Mutational analysis of a minibinder designed against an anti-sigma factor antagonist

The target was an anti-sigma factor antagonist from Actinomycetes, or possibly one domain of that protein. The site considered here was a surface of helices and adjoining loops bearing both hydrophobic and polar residues.

Target sequence: MPAADQNATPPGFGITLDTDATEPRVVVTGELDLLTSPQLQEALAGLIADKRAQRVVADLTGVTFFDSSALNVVLRAQRQAGEQDVELAVVPSPAVSRVIELTGVAEHLSVSEDPQA

Starting design, a helical minibinder of 70 residues: PSLEEIKRRILREYGEEKLEKFEEIAEEIEEGPKNEEAFIDVLLELLDEFEGIDADFFLMLVEFFRENFQ

Predicted starting complex, target first:
């Protein structure tokens, strides 16, 4: 039996670009998983590719679920940022911090406690 | 963690096909560059190959390959 519900974006998930700040930001709320993380991937790739960017902030403070698909997106963005000499700063929620700590990748990311730091 | 422990766990939990992929990944890493960008590529390749990997096992893989990238 095929799945009955093929919704593209779950309720409560949101992603916002804030390019009016002194540093470009992506603000995410809700769950980051296989279904939703491609939107974050596209947003980060675009902000990092902008040749004016020196630092991009991924504000994940509103993220309530963060899995290996989401971690993949963040690590890809880190690789792109390194190639372009852009700093990618990640501001975690407890869910994001837990995955980063359990997987041991914290030393490969710039983790900030404050979205404006 | 030892290479043999990792291989044994992959064979047990994922089977022979995944063990062969792991061995290909490890060989590519040995022959390739040893900078941070290459290390991130390794992590990405592992996450792509082993979807849904247990956090503890992913940590074992990270620690193993980190020793090779010093």
């Amino acid at each position: 039996m095929p799945a009955a519900d093929q919704n593209a974006t779950p309720p409560g998930f949101g992603i916002t670009l804030d390019t009016d700040a002194t540093e470009p930001r992506v603000v995410v709320t809700g769950e980051l998983d296989l279904l939703t993380s491609p939107q974050l991937q596209e947003a980060l790739a675009g902000l990092i590719a902008d040749k004016r960017a020196q630092r991009v902030v991924a504000d994940l403070t509103g993220v309530t679920f963060f899995d290996s698909s989401a971690l993949n997106v963040v690590l890809r963005a880190q690789r792109q940022a390194g190639e372009q000499d852009v700093e990618l700063a990640v501001v975690p929620s407890p869910a994001v911090s837990r995955v980063i700590e359990l997987t041991g990748v914290a030393e490969h990311l710039s983790v900030s406690e404050d979205p404006q730091a | 963690p030892s290479l043999e422990e990792i291989k044994r766990r992959i064979l047990r939990e994922y089977g022979e096909e995944k063990l062969e992929k792991f061995e290909e990944i490890a060989e590519e890493i040995e022959e390739g560059p040893k900078n941070e960008e290459a290390f991130i590529d390794v992590l990405l390749e592992l996450l792509d190959e082993f979807e849904g990997i247990d956090a503890d096992f992913f940590l074992m893989l990270v620690e193993f390959f980190r020793e090779n990238f010093q």

All structures and effects on binding were computed, not measured. Each step mutated the best design so far, called the template, and was compared with it. Residues belong to the binder unless identified as the target's.

1. A55N, in helix 4, scored above the starting design, which could not be placed on the target with confidence. In the mutant, N55 lay against target D67 and hydrogen-bonded to the backbone of target S68. An amide offers polar contacts that alanine cannot, and these may have helped to fix the binder's orientation. This variant became the template.

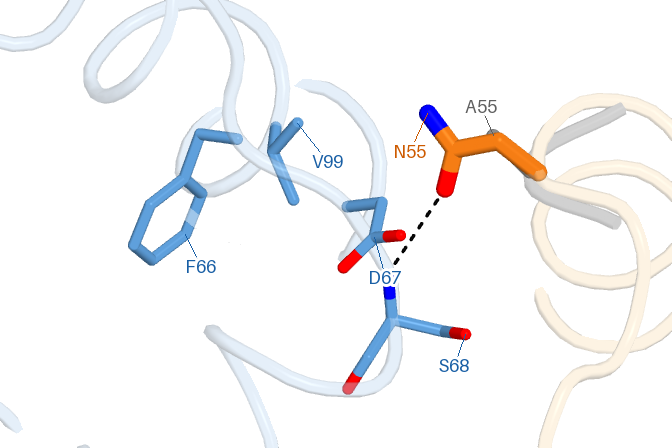
A55N near target F66, D67, S68 and V99, with the earlier binder superposed on the new pose (old side chain gray, new side chain orange, target residues blue). Here and below, any dashes link polar atoms that lie close in one sampled model; the text goes by what most predictions agree on, which may be fewer bonds.

2. The combination of I53T, V62Q and R66T scored far below the template and was discarded. Loop residue I53 had grazed target S68, while in helix 4, V62 had rested on target T103 and R66 had hydrogen-bonded to the backbone of target L102. The mutant had no reliable pose. Lost nonpolar packing or the shorter reach of threonine could have contributed, but the effects were not separated.

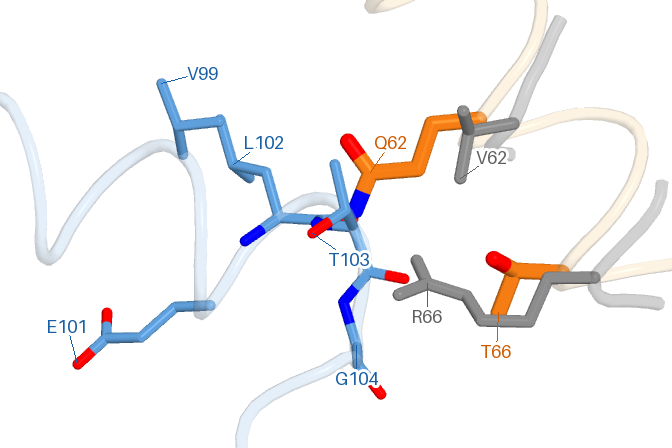
V62Q and R66T, superposed on the earlier design's pose, with target V99, E101, L102, T103 and G104.

3. Together, E36F, L43S and L44H were predicted to be very harmful. In the template, loop residue E36 contacted target H108. In helix 3, L43 brushed target L75 and V105, and L44 packed against target L75 and R76. Polar replacements for both leucines probably disrupted this hydrophobic face, although E36F may have shared the blame. No dependable complex was obtained, and the template was kept.

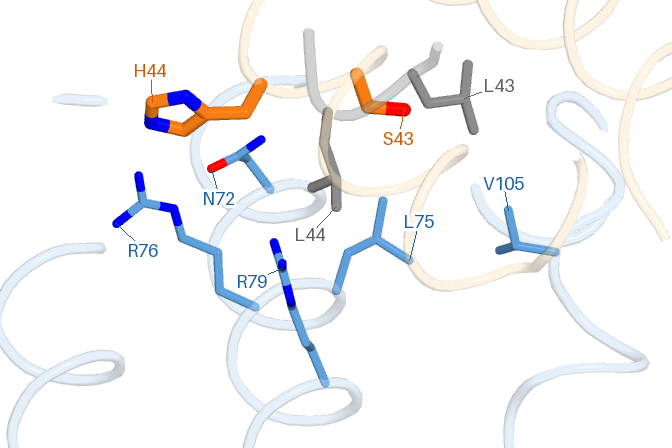
L44H and L43S with target N72, L75, R76, R79 and V105.

4. L59F, in helix 4, scored about level with the template and was not adopted. Leucine had packed against target L102, and phenylalanine reached target T103 as well. The position apparently accepted a larger hydrophobic group without benefiting from it.

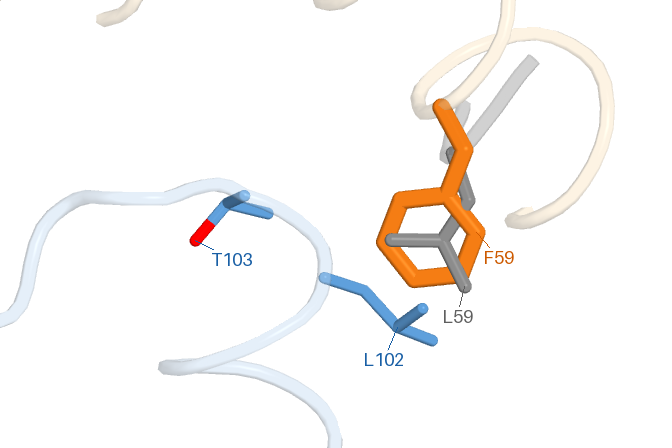
L59F beside target L102 and T103.

5. The pair E36G and L47M scored far above the template, and both were carried forward. In helix 3, M47 kept the leucine's contacts with target S68 and N72 and extended to target L71, whereas G36 only skimmed target H108. Elsewhere, R66 gained packing against target T103, and N55 lost its hydrogen bond to the backbone of target S68. The flexible methionine may have fitted better, or glycine may have relaxed the loop, but neither was tested alone.

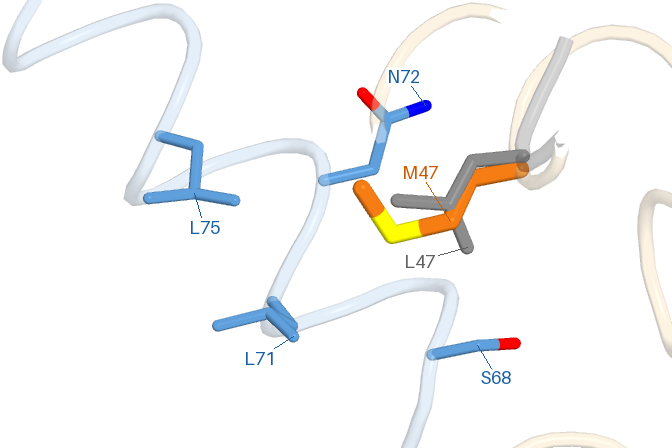
L47M with target S68, L71, N72 and L75.

6. The loop mutation G32L was predicted to be harmful and was dropped. Neither residue made sustained contact with the target, yet R66 lost its packing against target T103. Local contacts did not explain this, although replacing glycine may have restricted the loop's conformation.

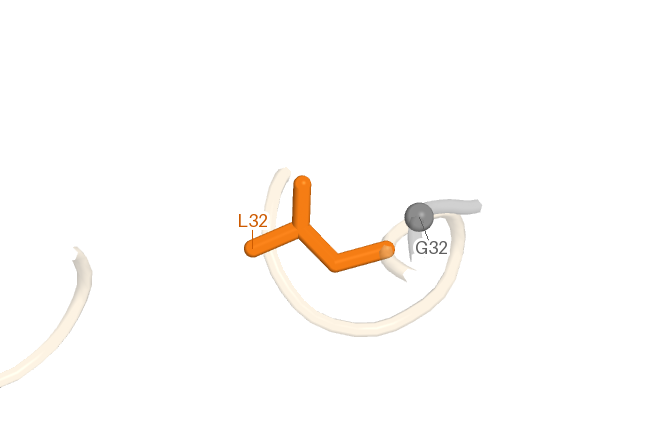
G32L, with no target residue near enough to be drawn.

7. With G52V and L59E, the design scored far below the template, which was retained. Loop residue G52 had lightly touched target L34 and S69, and L59 had covered target L102. The variant could not be positioned reliably. A carboxylate is poorly suited to a leucine surface, and valine can strain a turn built around glycine, so either mutation could have been responsible.

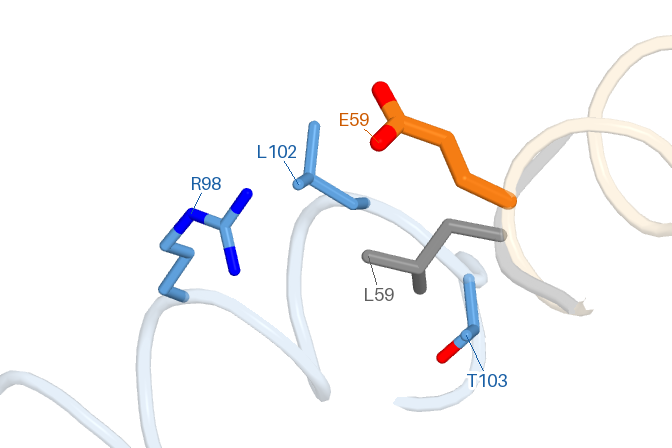
L59E, superposed on the earlier design's pose, with target R98, L102 and T103.

8. F39M, L43A and R66M were jointly predicted to be very harmful and were rejected. The binder shifted on the target. Residue 39, in helix 3, moved from the fringe of target T103, G104 and V105 onto target H108, and residue 43 kept its marginal contact with target L75 but not V105. Like arginine, M66 packed against target T103, but it also spread over target G104, V105 and H108. L44 gained contact with target R79, and N55 formed hydrogen bonds to target S68. However, I40 left target V105, M47 left target S68, and D48 lost its hydrogen bond to target N72. The new contacts apparently did not compensate for these losses along helix 3.

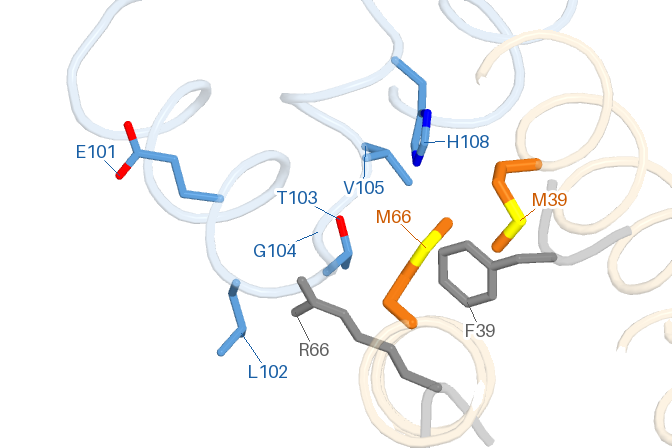
R66M and F39M with target E101, L102, T103, G104, V105 and H108.

9. L61V, in helix 4, was predicted to be helpful and entered the template. Neither side chain touched the target consistently, but F39 now packed against target T103 and R66 against target G104. The effect was presumably indirect, with the smaller residue perhaps adjusting how the binder's helices sat together.

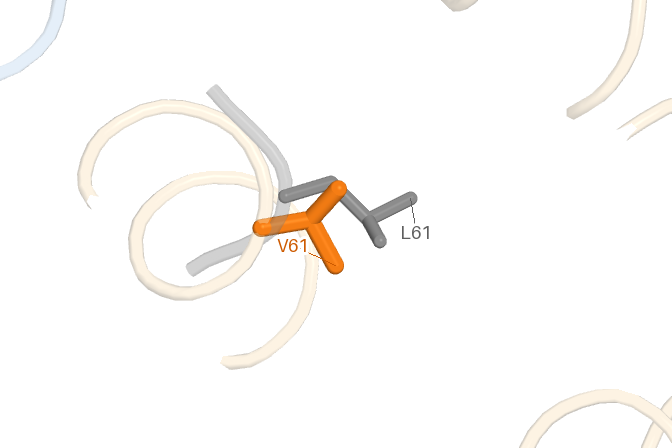
L61V, with no target residue within drawing range.

10. L59H scored below the template, so leucine stayed. Both side chains lay against target V99 and L102, but in the mutant R66 no longer packed against target T103. Because phenylalanine had been tolerated in step 4, histidine's polarity on this hydrophobic patch was a likelier cause than its ring.

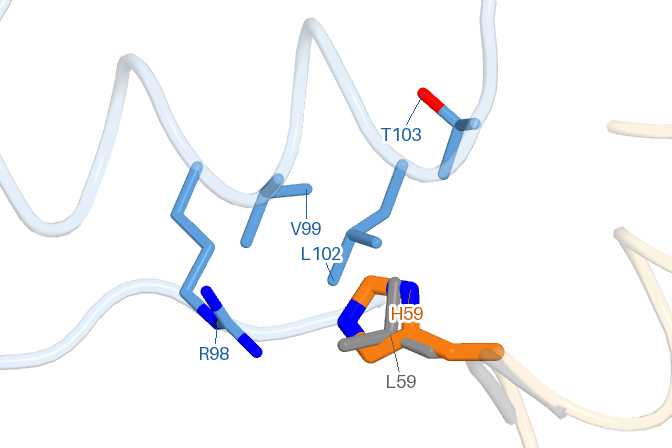
L59H with target R98, V99, L102 and T103.

11. F58L, in helix 4, scored far below the template and was set aside. Phenylalanine had spanned target S68 and L71, whereas leucine reached only S68. R66 also lost its packing against target T103. New contacts from E51 to target L34 and from the I53 backbone to target S68 did not offset this, suggesting that the ring's reach mattered.

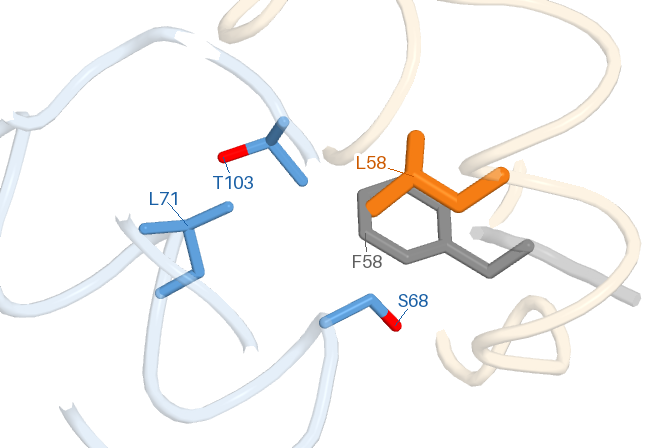
F58L with target S68, L71 and T103.

12. G36H was predicted to be harmless but offered no clear gain, and glycine was kept. Histidine added glancing contacts with target G104 and E107 to the existing one with target H108. This loop position seemed peripheral and did not strictly require glycine.

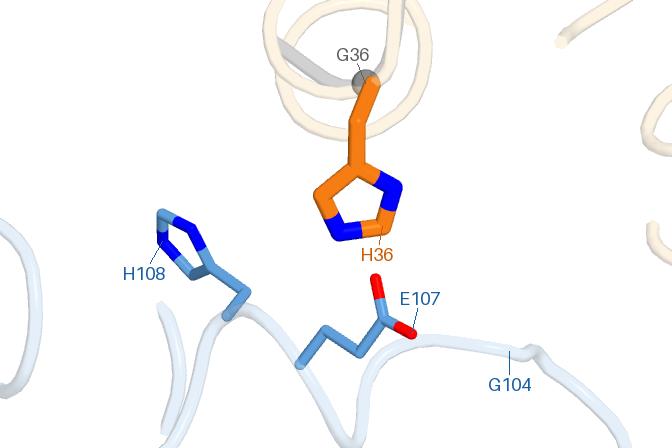
G36H near target G104, E107 and H108.

13. The helix 3 mutation D41E scored about the same as the template and was not carried forward. Both acids formed a salt bridge with target R79, whose flexible side chain could presumably accommodate either length.

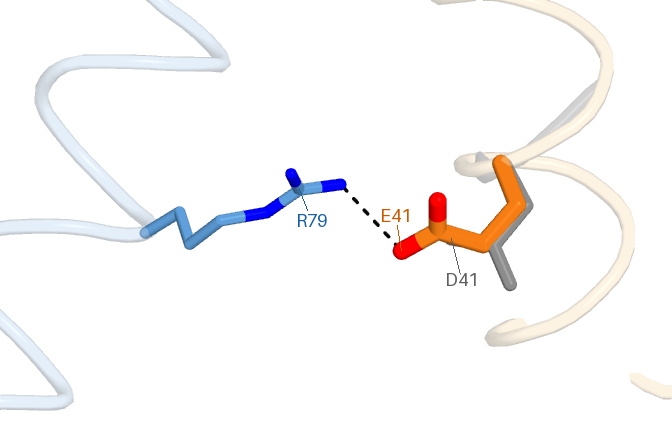
D41E opposite target R79.

14. F58Y was predicted to be very harmful, and phenylalanine remained. Tyrosine kept the contact with target S68 but, like leucine, lost target L71. M47 also separated from target L71, and the hydrogen bonds from D48 to target N72 and from N55 to the backbone of target F66 disappeared. N55 bonded to the backbone of target S68 instead. The added hydroxyl probably fitted poorly in a close, largely nonpolar space and displaced its neighbors.

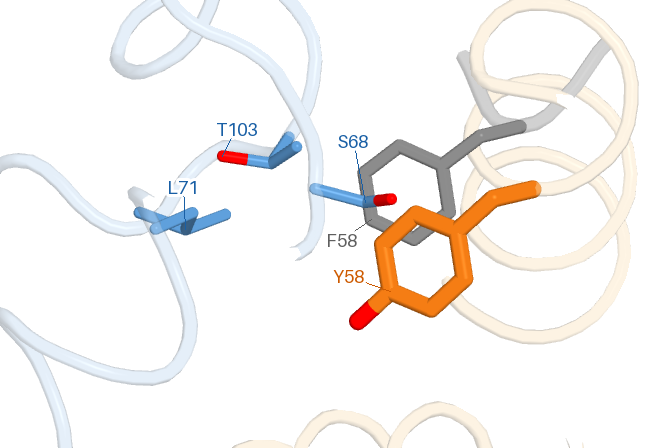
F58Y with target S68, L71 and T103.

15. A variant carrying F39D, D48E and G52D scored far below the template and was abandoned. F39 had rested on target T103, and G52 had skirted target L34 and S69. D48, in helix 3, had combined a hydrogen bond to target N72 with a salt bridge to target R76. No trustworthy pose remained. Removal of the ring, lengthening of the acid and loss of the loop glycine were all plausible causes.

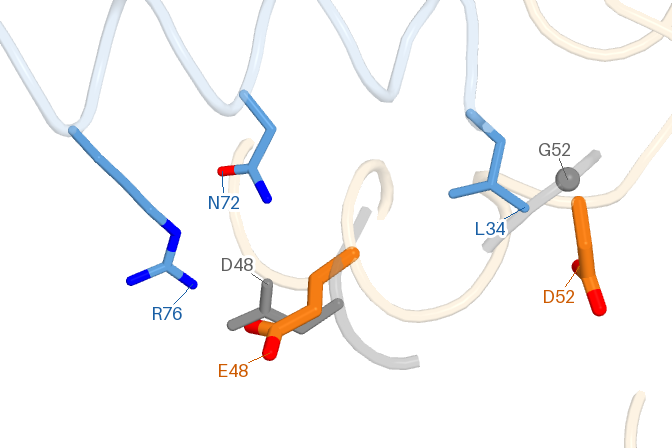
D48E and G52D with target L34, N72 and R76.

16. Introduced together, F39Y, M47I and E51P scored above the template and were adopted. Where F39 had packed against target T103, Y39 hydrogen-bonded to its backbone. I47 held target S68 and N72 but gave up L71, loop residue 51 lost its faint contact with target L34, and N55 gained packing against target F65. The tyrosine hydroxyl or a proline-stiffened loop may have helped, but no single mutation could be credited.

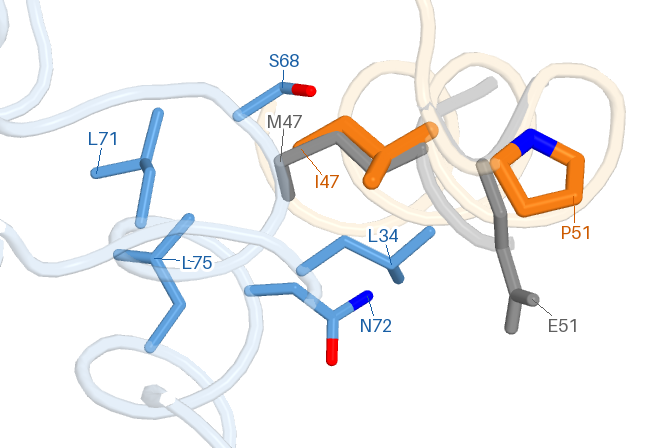
M47I and E51P with target L34, S68, L71, N72 and L75.

The design from step 16 was the best overall. It carried E36G, F39Y, L47I, E51P, A55N and L61V, scored far above the starting design and had a confidently predicted interface.

Final sequence: PSLEEIKRRILREYGEEKLEKFEEIAEEIEEGPKNGEAYIDVLLELIDEFPGIDNDFFLMVVEFFRENFQ

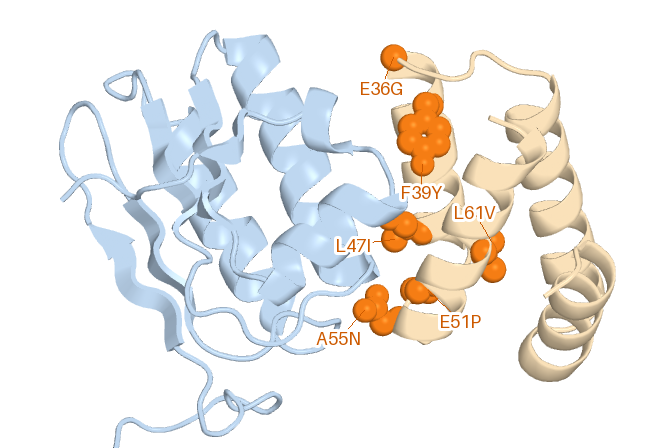
The whole final complex, with the target in pale blue, the binder in pale orange and side chains that differ from the start as orange spheres.

The predictions favored a binder that presented nonpolar side chains from helices 3 and 4 to the target's helices. Position 58 needed phenylalanine, of the residues tried, against target S68, L71 and T103. Position 59, over target V99 and L102, accepted leucine or phenylalanine. Aliphatic residues completed the modelled surface: I40 on target R79, V105 and H108, L44 on target N72, L75 and R76, I47 on target S68 and N72, and V62 on target T103. Their individual contributions were not isolated.

Around this surface, the favored design placed acids opposite the target's arginines, with aspartate or glutamate at 41 for target R79 and D48 for target R76 and N72. Hydrogen-bonding side chains engaged the target backbone: N55 at target F66, Y39 at target T103, and R66 at target E101 and L102. Away from the interface, valine was preferred to leucine at 61, and glycine to leucine at 32.

The predictions disfavored leucine or tyrosine at 58 and histidine at 59. They also disfavored combinations that put polar or charged residues on the hydrophobic face, some of which replaced G52 as well. Extra contacts brought no predicted benefit when they came with the loss of D48's hydrogen bond to target N72 or of F58's packing against target L71.